The starting design is an antibody Fv that sits against a bacterial PqqD family protein, its heavy chain (HC) along a helix and its light chain (LC) over a neighboring strand and loops.

Target: MASGRSSTVPEHYVARNPQAAWRVYDGEAVILLAQDSTLNTLNSVGTLIWEVADGVTPVSGIVSRICEEFDVEPIDARRDAAAFIEKLCRRGLLTVSETPENGA

Starting design: VH: QVQLVQSGAEVKKPGASVKVSCKASGYTDTDYVINWVRQATGQGLEWMGWMDPEDGETGYAQKFQGRVTMTRNTSISTAYMELSSLRSEDTAVYYCARFIFFLRPDDDAAFEVWGQGTTVTVSS VL: QSVLTQPPSVSAAPGQKVTISCSGSSSIIGGNYVYWYQQLPGTAPKLLIYSNSKRPSGIPDRFSGSKSGTSATLGITGLQTGDEADYYCGTYKYNRGGYFVFGGGTKLTVL

Numbering is sequential along each chain. Binder residues carry HC or LC, and unprefixed residues belong to the target. All structures and binding outcomes here are computed predictions, not measurements.

In CDR-H2, HC D52, HC E54, HC D55 and HC E57 form salt bridges with the helix's basic patch of K87, R90 and R91. CDR-H3 lies against H12 and the helix from R78 to E86, while LC Y33 meets P10, H12 and E98. Each candidate is compared with its parent, the best design so far.

Problem: Before HC P105E goes on the order sheet, does it hurt binding?

Solution: No, it is predicted to help, and it is carried forward. The CDR-H3 proline rests on R78, whereas the glutamate has no steady partner in this model. HC L103 gains contact with V59, so the loop may settle better, though the contacts leave the cause uncertain.

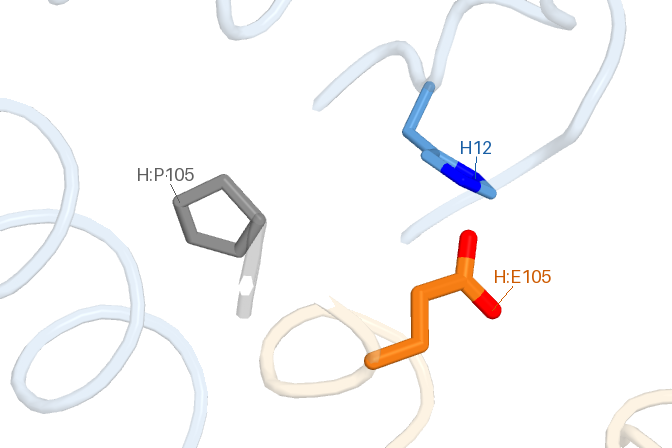
HC P105E near H12, with the old binder laid onto the new pose, the old side chain gray, the new one orange and target residues blue. In every panel, a dashed line is a polar contact in that particular model; the description keeps to bonds found in a majority of the models.

Problem: Are HC F102P and LC K93L together bad news for binding?

Solution: No, predicted binding rises sharply, and both join the parent. The CDR-H3 phenylalanine lies on H12 and V96, while proline only grazes H12. However, HC L103 now reaches V96, and LC Y33 touches S97 and hydrogen-bonds to its backbone. LC position 93, in CDR-L3, has no lasting contact either way. Proline may favorably reshape its loop, but neither substitution can be credited alone.

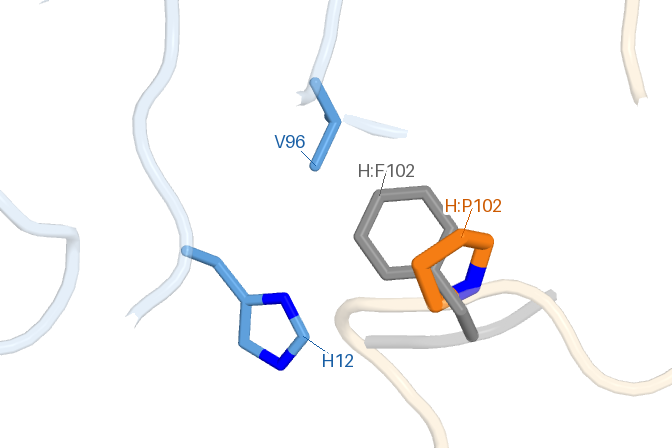
HC F102P with H12 and V96.

Problem: Will the target be bound less tightly after LC K54N?

Solution: No, about equally tightly in the prediction, so the parent stays. The CDR-L2 lysine leans on P10 and asparagine hardly reaches it, suggesting that this contact contributes little.

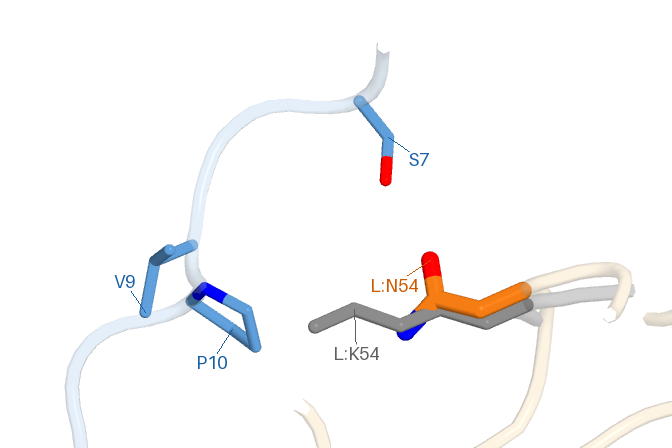
LC K54N with S7, V9 and P10.

Problem: Before HC E112D is ordered, does it hurt binding?

Solution: No, it is predicted to be essentially neutral and is not kept. This CDR-H3 side chain shortens but keeps its charge, and neither version engages the target.

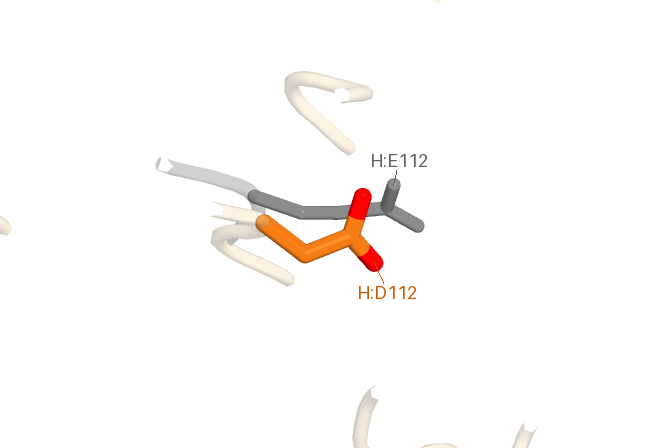
HC E112D, with no target residue close enough to draw.

Problem: Is HC R104Q bad news for binding?

Solution: Yes, predicted binding suffers. The CDR-H3 arginine lies across A82 and A83 and forms a salt bridge with E86. Shorter, uncharged glutamine keeps none of this, and a new bridge from HC E105 to R78 apparently cannot compensate.

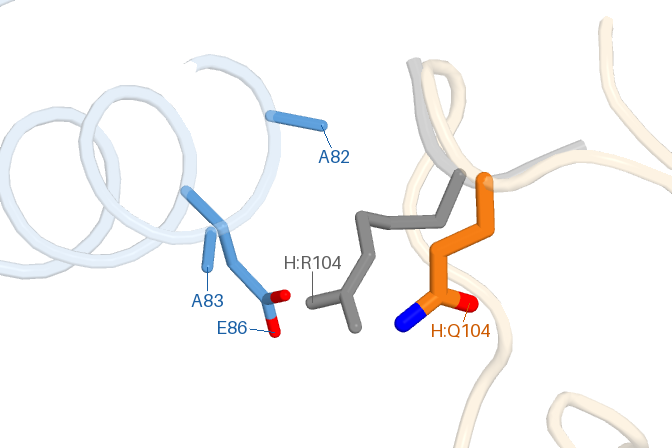
HC R104Q with A82, A83 and E86.

Problem: Will the target be held less tightly after HC D52V with HC R104V?

Solution: Yes, far less tightly in the model. The valines remove salt bridges from CDR-H2 to K87 and from CDR-H3 to E86, along with packing on A82 and A83. HC E54 also loses its bridge to K87. Lost charge pairing probably explains the drop, although HC D52V is not tested alone.

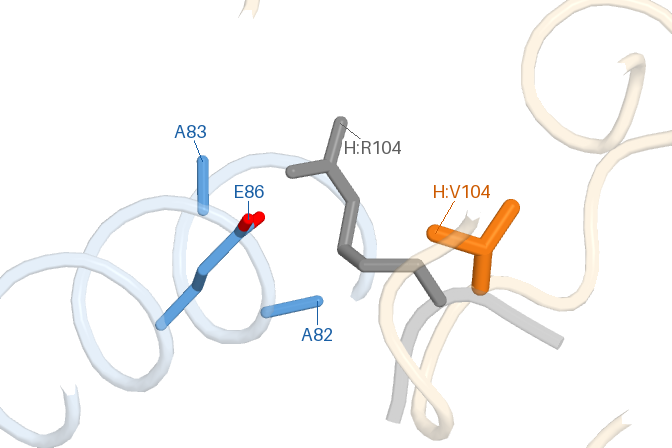
HC R104V with A82, A83 and E86.

Problem: Before HC E105Q goes on the order sheet, does it hurt binding?

Solution: Yes, binding is predicted to suffer. In the current parent, the glutamate hydrogen-bonds to H12. Glutamine rests on R78 instead, and LC Y33 loses its bond to the S97 backbone, though CDR-L3 gains contacts. Since the two side chains are similar in size, the charge seems to matter.

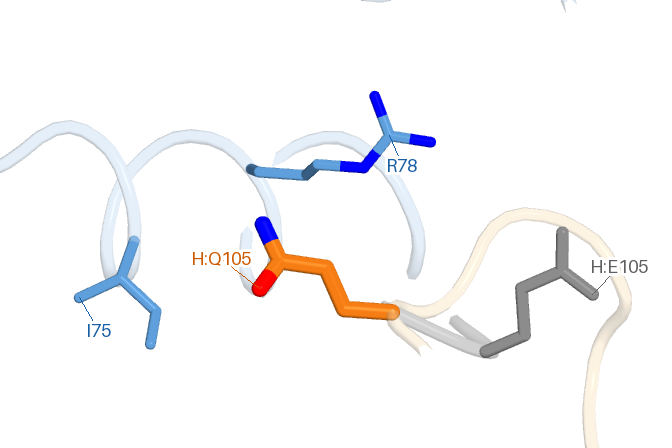
HC E105Q with I75 and R78, the old binder laid onto the new pose.

Problem: Does HC E105H spell bad news for binding?

Solution: Yes, modeled binding weakens. Histidine loses the hydrogen bond to H12 without finding another partner, and the binder shifts on the target. A mostly neutral ring appears to be a poor substitute for the carboxylate.

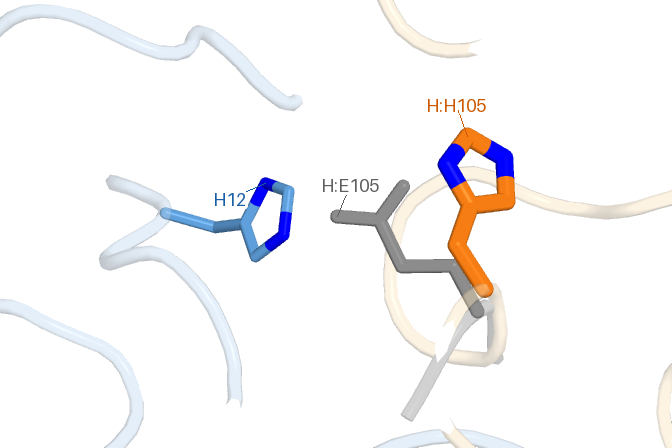
HC E105H with H12.

Problem: Will the target be bound less tightly after LC Y33F?

Solution: No, predicted binding is about equal, and the parent keeps tyrosine. Removing this CDR-L1 hydroxyl costs hydrogen bonds to H12 and the backbone of S97 and E98. The ring still presses on all three, so packing probably supplies most of its value.

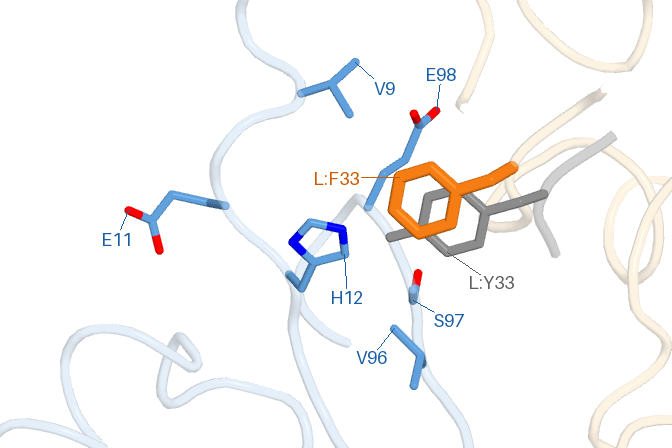
LC Y33F with H12, V96, S97 and E98.

Problem: Before HC L103F is ordered, does it hurt binding?

Solution: Yes, computed binding suffers. Both side chains reach from CDR-H3 to H12, V59, A82, I85 and V96. With phenylalanine, however, the pose moves, the residue's backbone hydrogen bond to R78 disappears, and packing on C89, T95 and S97 is reduced. The ring is probably too bulky for this largely nonpolar pocket.

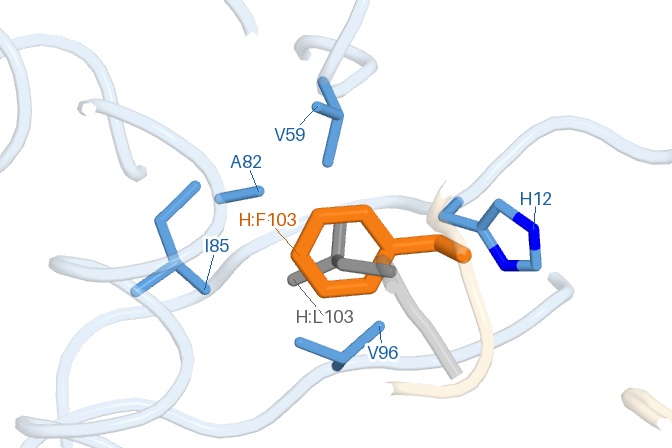
HC L103F with H12, V59, A82, I85 and V96.

Problem: Are HC V33T and LC K54Y together bad news for binding?

Solution: Yes, predicted binding falls. In CDR-H1, threonine keeps valine's contact with R90, while the CDR-L2 tyrosine retains P10 and adds R5. The binder shifts, but the contacts do not reveal which substitution is responsible.

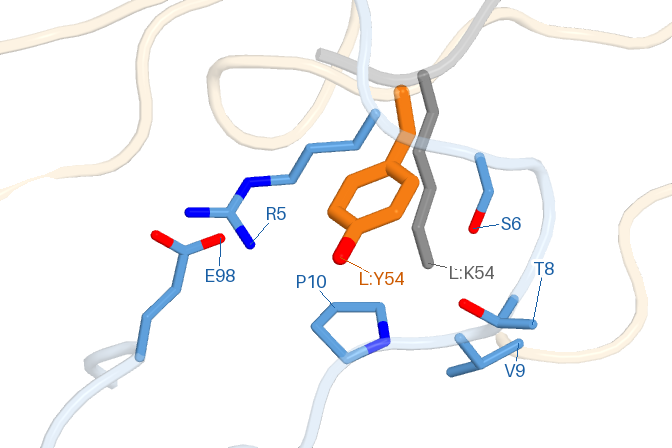
LC K54Y with R5, P10 and nearby target residues.

Problem: Will the target be held less tightly after LC G98L?

Solution: No, more tightly in the model, and this candidate becomes the parent. The CDR-L3 glycine's backbone hydrogen bond with C89 gives way to leucine packing against R90, and LC G31 gains a backbone bond with E98. Leucine may help by covering the nonpolar stretch of the arginine side chain.

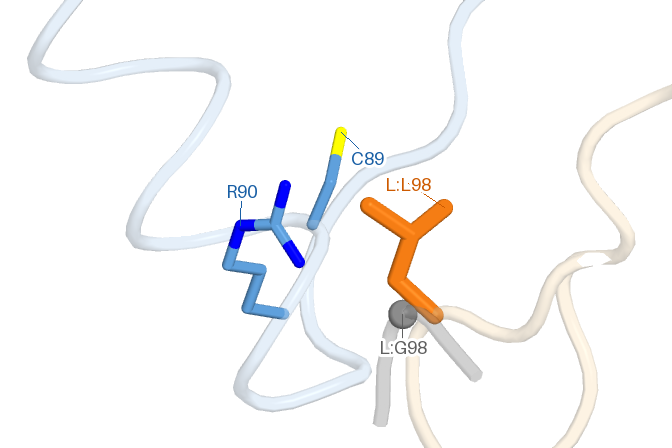
LC G98L with C89 and R90.

Problem: Before LC Y33L and LC Y94I are ordered together, do they hurt binding?

Solution: Yes, predicted binding suffers badly. In CDR-L1, leucine keeps E98 but lets go of H12 and S97. In CDR-L3, tyrosine covers C89, T95 and V96, whereas isoleucine only brushes the strand. Broad rings seem to suit this surface, though the loss cannot be divided between the two.

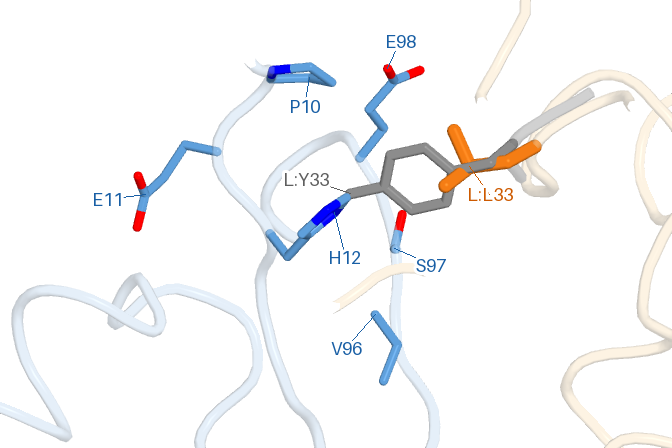
LC Y33L with H12, V96, S97 and E98.

Problem: Is HC E105F bad news for binding?

Solution: Yes, modeled binding drops. Phenylalanine touches V9 and R78 but gives up the hydrogen bond to H12, and neighboring HC R104 loses packing on A82 and E86. As with glutamine and histidine, losing the carboxylate is the likely cost.

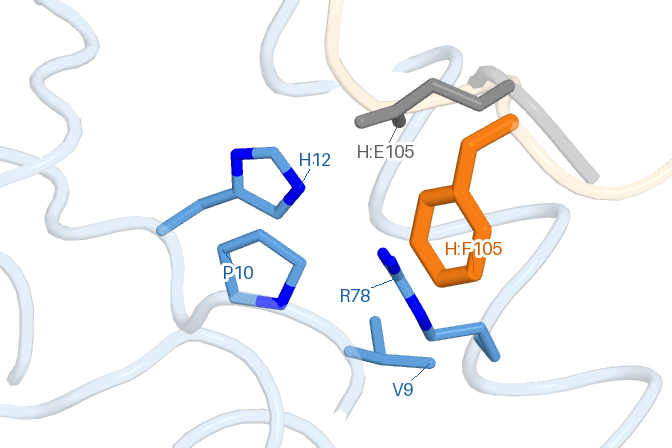
HC E105F with V9, P10, H12 and R78.

Problem: Will the target be bound less tightly after LC G30Y with LC R96L?

Solution: No, about equally tightly by prediction, and neither is kept. The CDR-L1 tyrosine merely skims T99, much as glycine does, and the CDR-L3 leucine takes over arginine's contact with Q35. Little changes at either site.

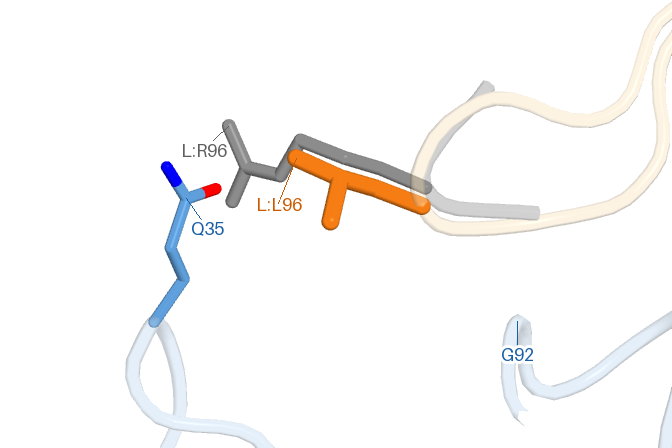
LC R96L with Q35 and G92.

Problem: Before LC K54V goes on the order sheet, does it hurt binding?

Solution: No, the prediction is essentially neutral, so the parent stands. Valine gives up both the positive charge and the contact with P10, implying that neither is important.

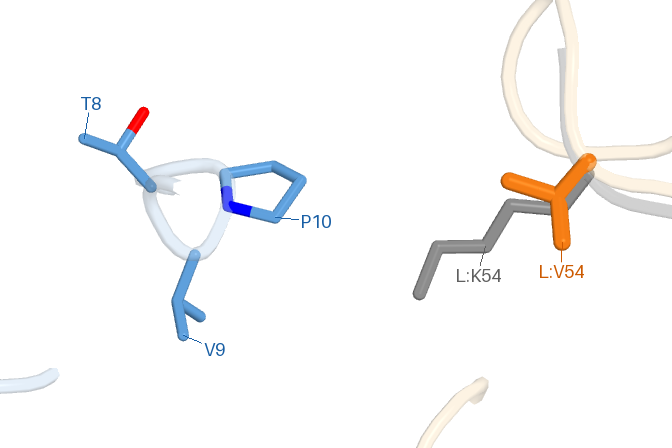
LC K54V with T8, V9 and P10.

Problem: Is LC K54S bad news for binding?

Solution: No, predicted binding holds level, and lysine stays. Small, polar serine also loses P10, which again suggests a tolerant position at the edge of the interface.

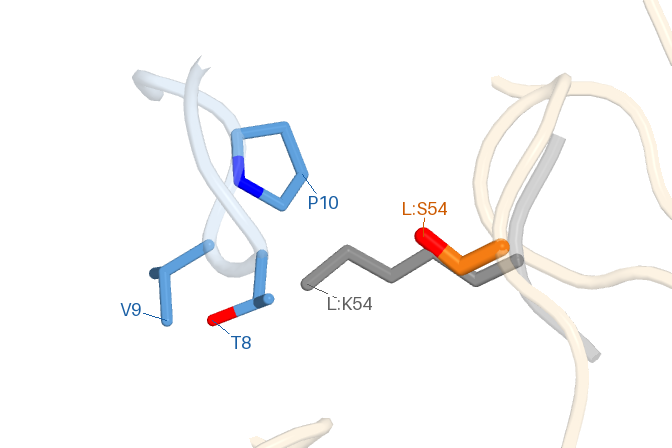
LC K54S with T8, V9 and P10.

The best design overall carries HC F102P, HC P105E, LC K93L and LC G98L. It is predicted to bind far better than the start, with a confidently modeled interface.

Final design: VH: QVQLVQSGAEVKKPGASVKVSCKASGYTDTDYVINWVRQATGQGLEWMGWMDPEDGETGYAQKFQGRVTMTRNTSISTAYMELSSLRSEDTAVYYCARFIFPLREDDDAAFEVWGQGTTVTVSS VL: QSVLTQPPSVSAAPGQKVTISCSGSSSIIGGNYVYWYQQLPGTAPKLLIYSNSKRPSGIPDRFSGSKSGTSATLGITGLQTGDEADYYCGTYLYNRGLYFVFGGGTKLTVL

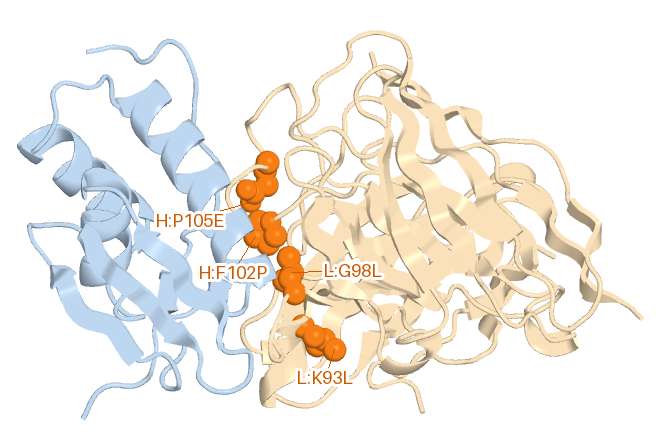
The final complex, with the target pale blue, the binder pale orange and side chains that differ from the start as orange spheres.

Against this target, the predictions favor matched charges along the helix: acidic CDR-H2 residues facing K87 and R91, and HC R104 facing E86. They prefer leucine at HC 103, in the pocket around V59, I85 and V96, and glutamate at HC 105, beside H12. They also favor leucine at LC 98 against R90, and HC P102 with LC L93, which are tested only as a pair. Aromatic rings at LC 33 and LC 94 appear to suit the strand, with the hydroxyl at LC 33 dispensable.

LC 54 tolerates asparagine, valine or serine without predicted gain. The models disfavor removing the salt bridges to the helix, putting a bulky ring at HC 103, giving up the acid at HC 105, combining HC V33T with LC K54Y, or trading the rings at both LC 33 and LC 94 for aliphatic side chains.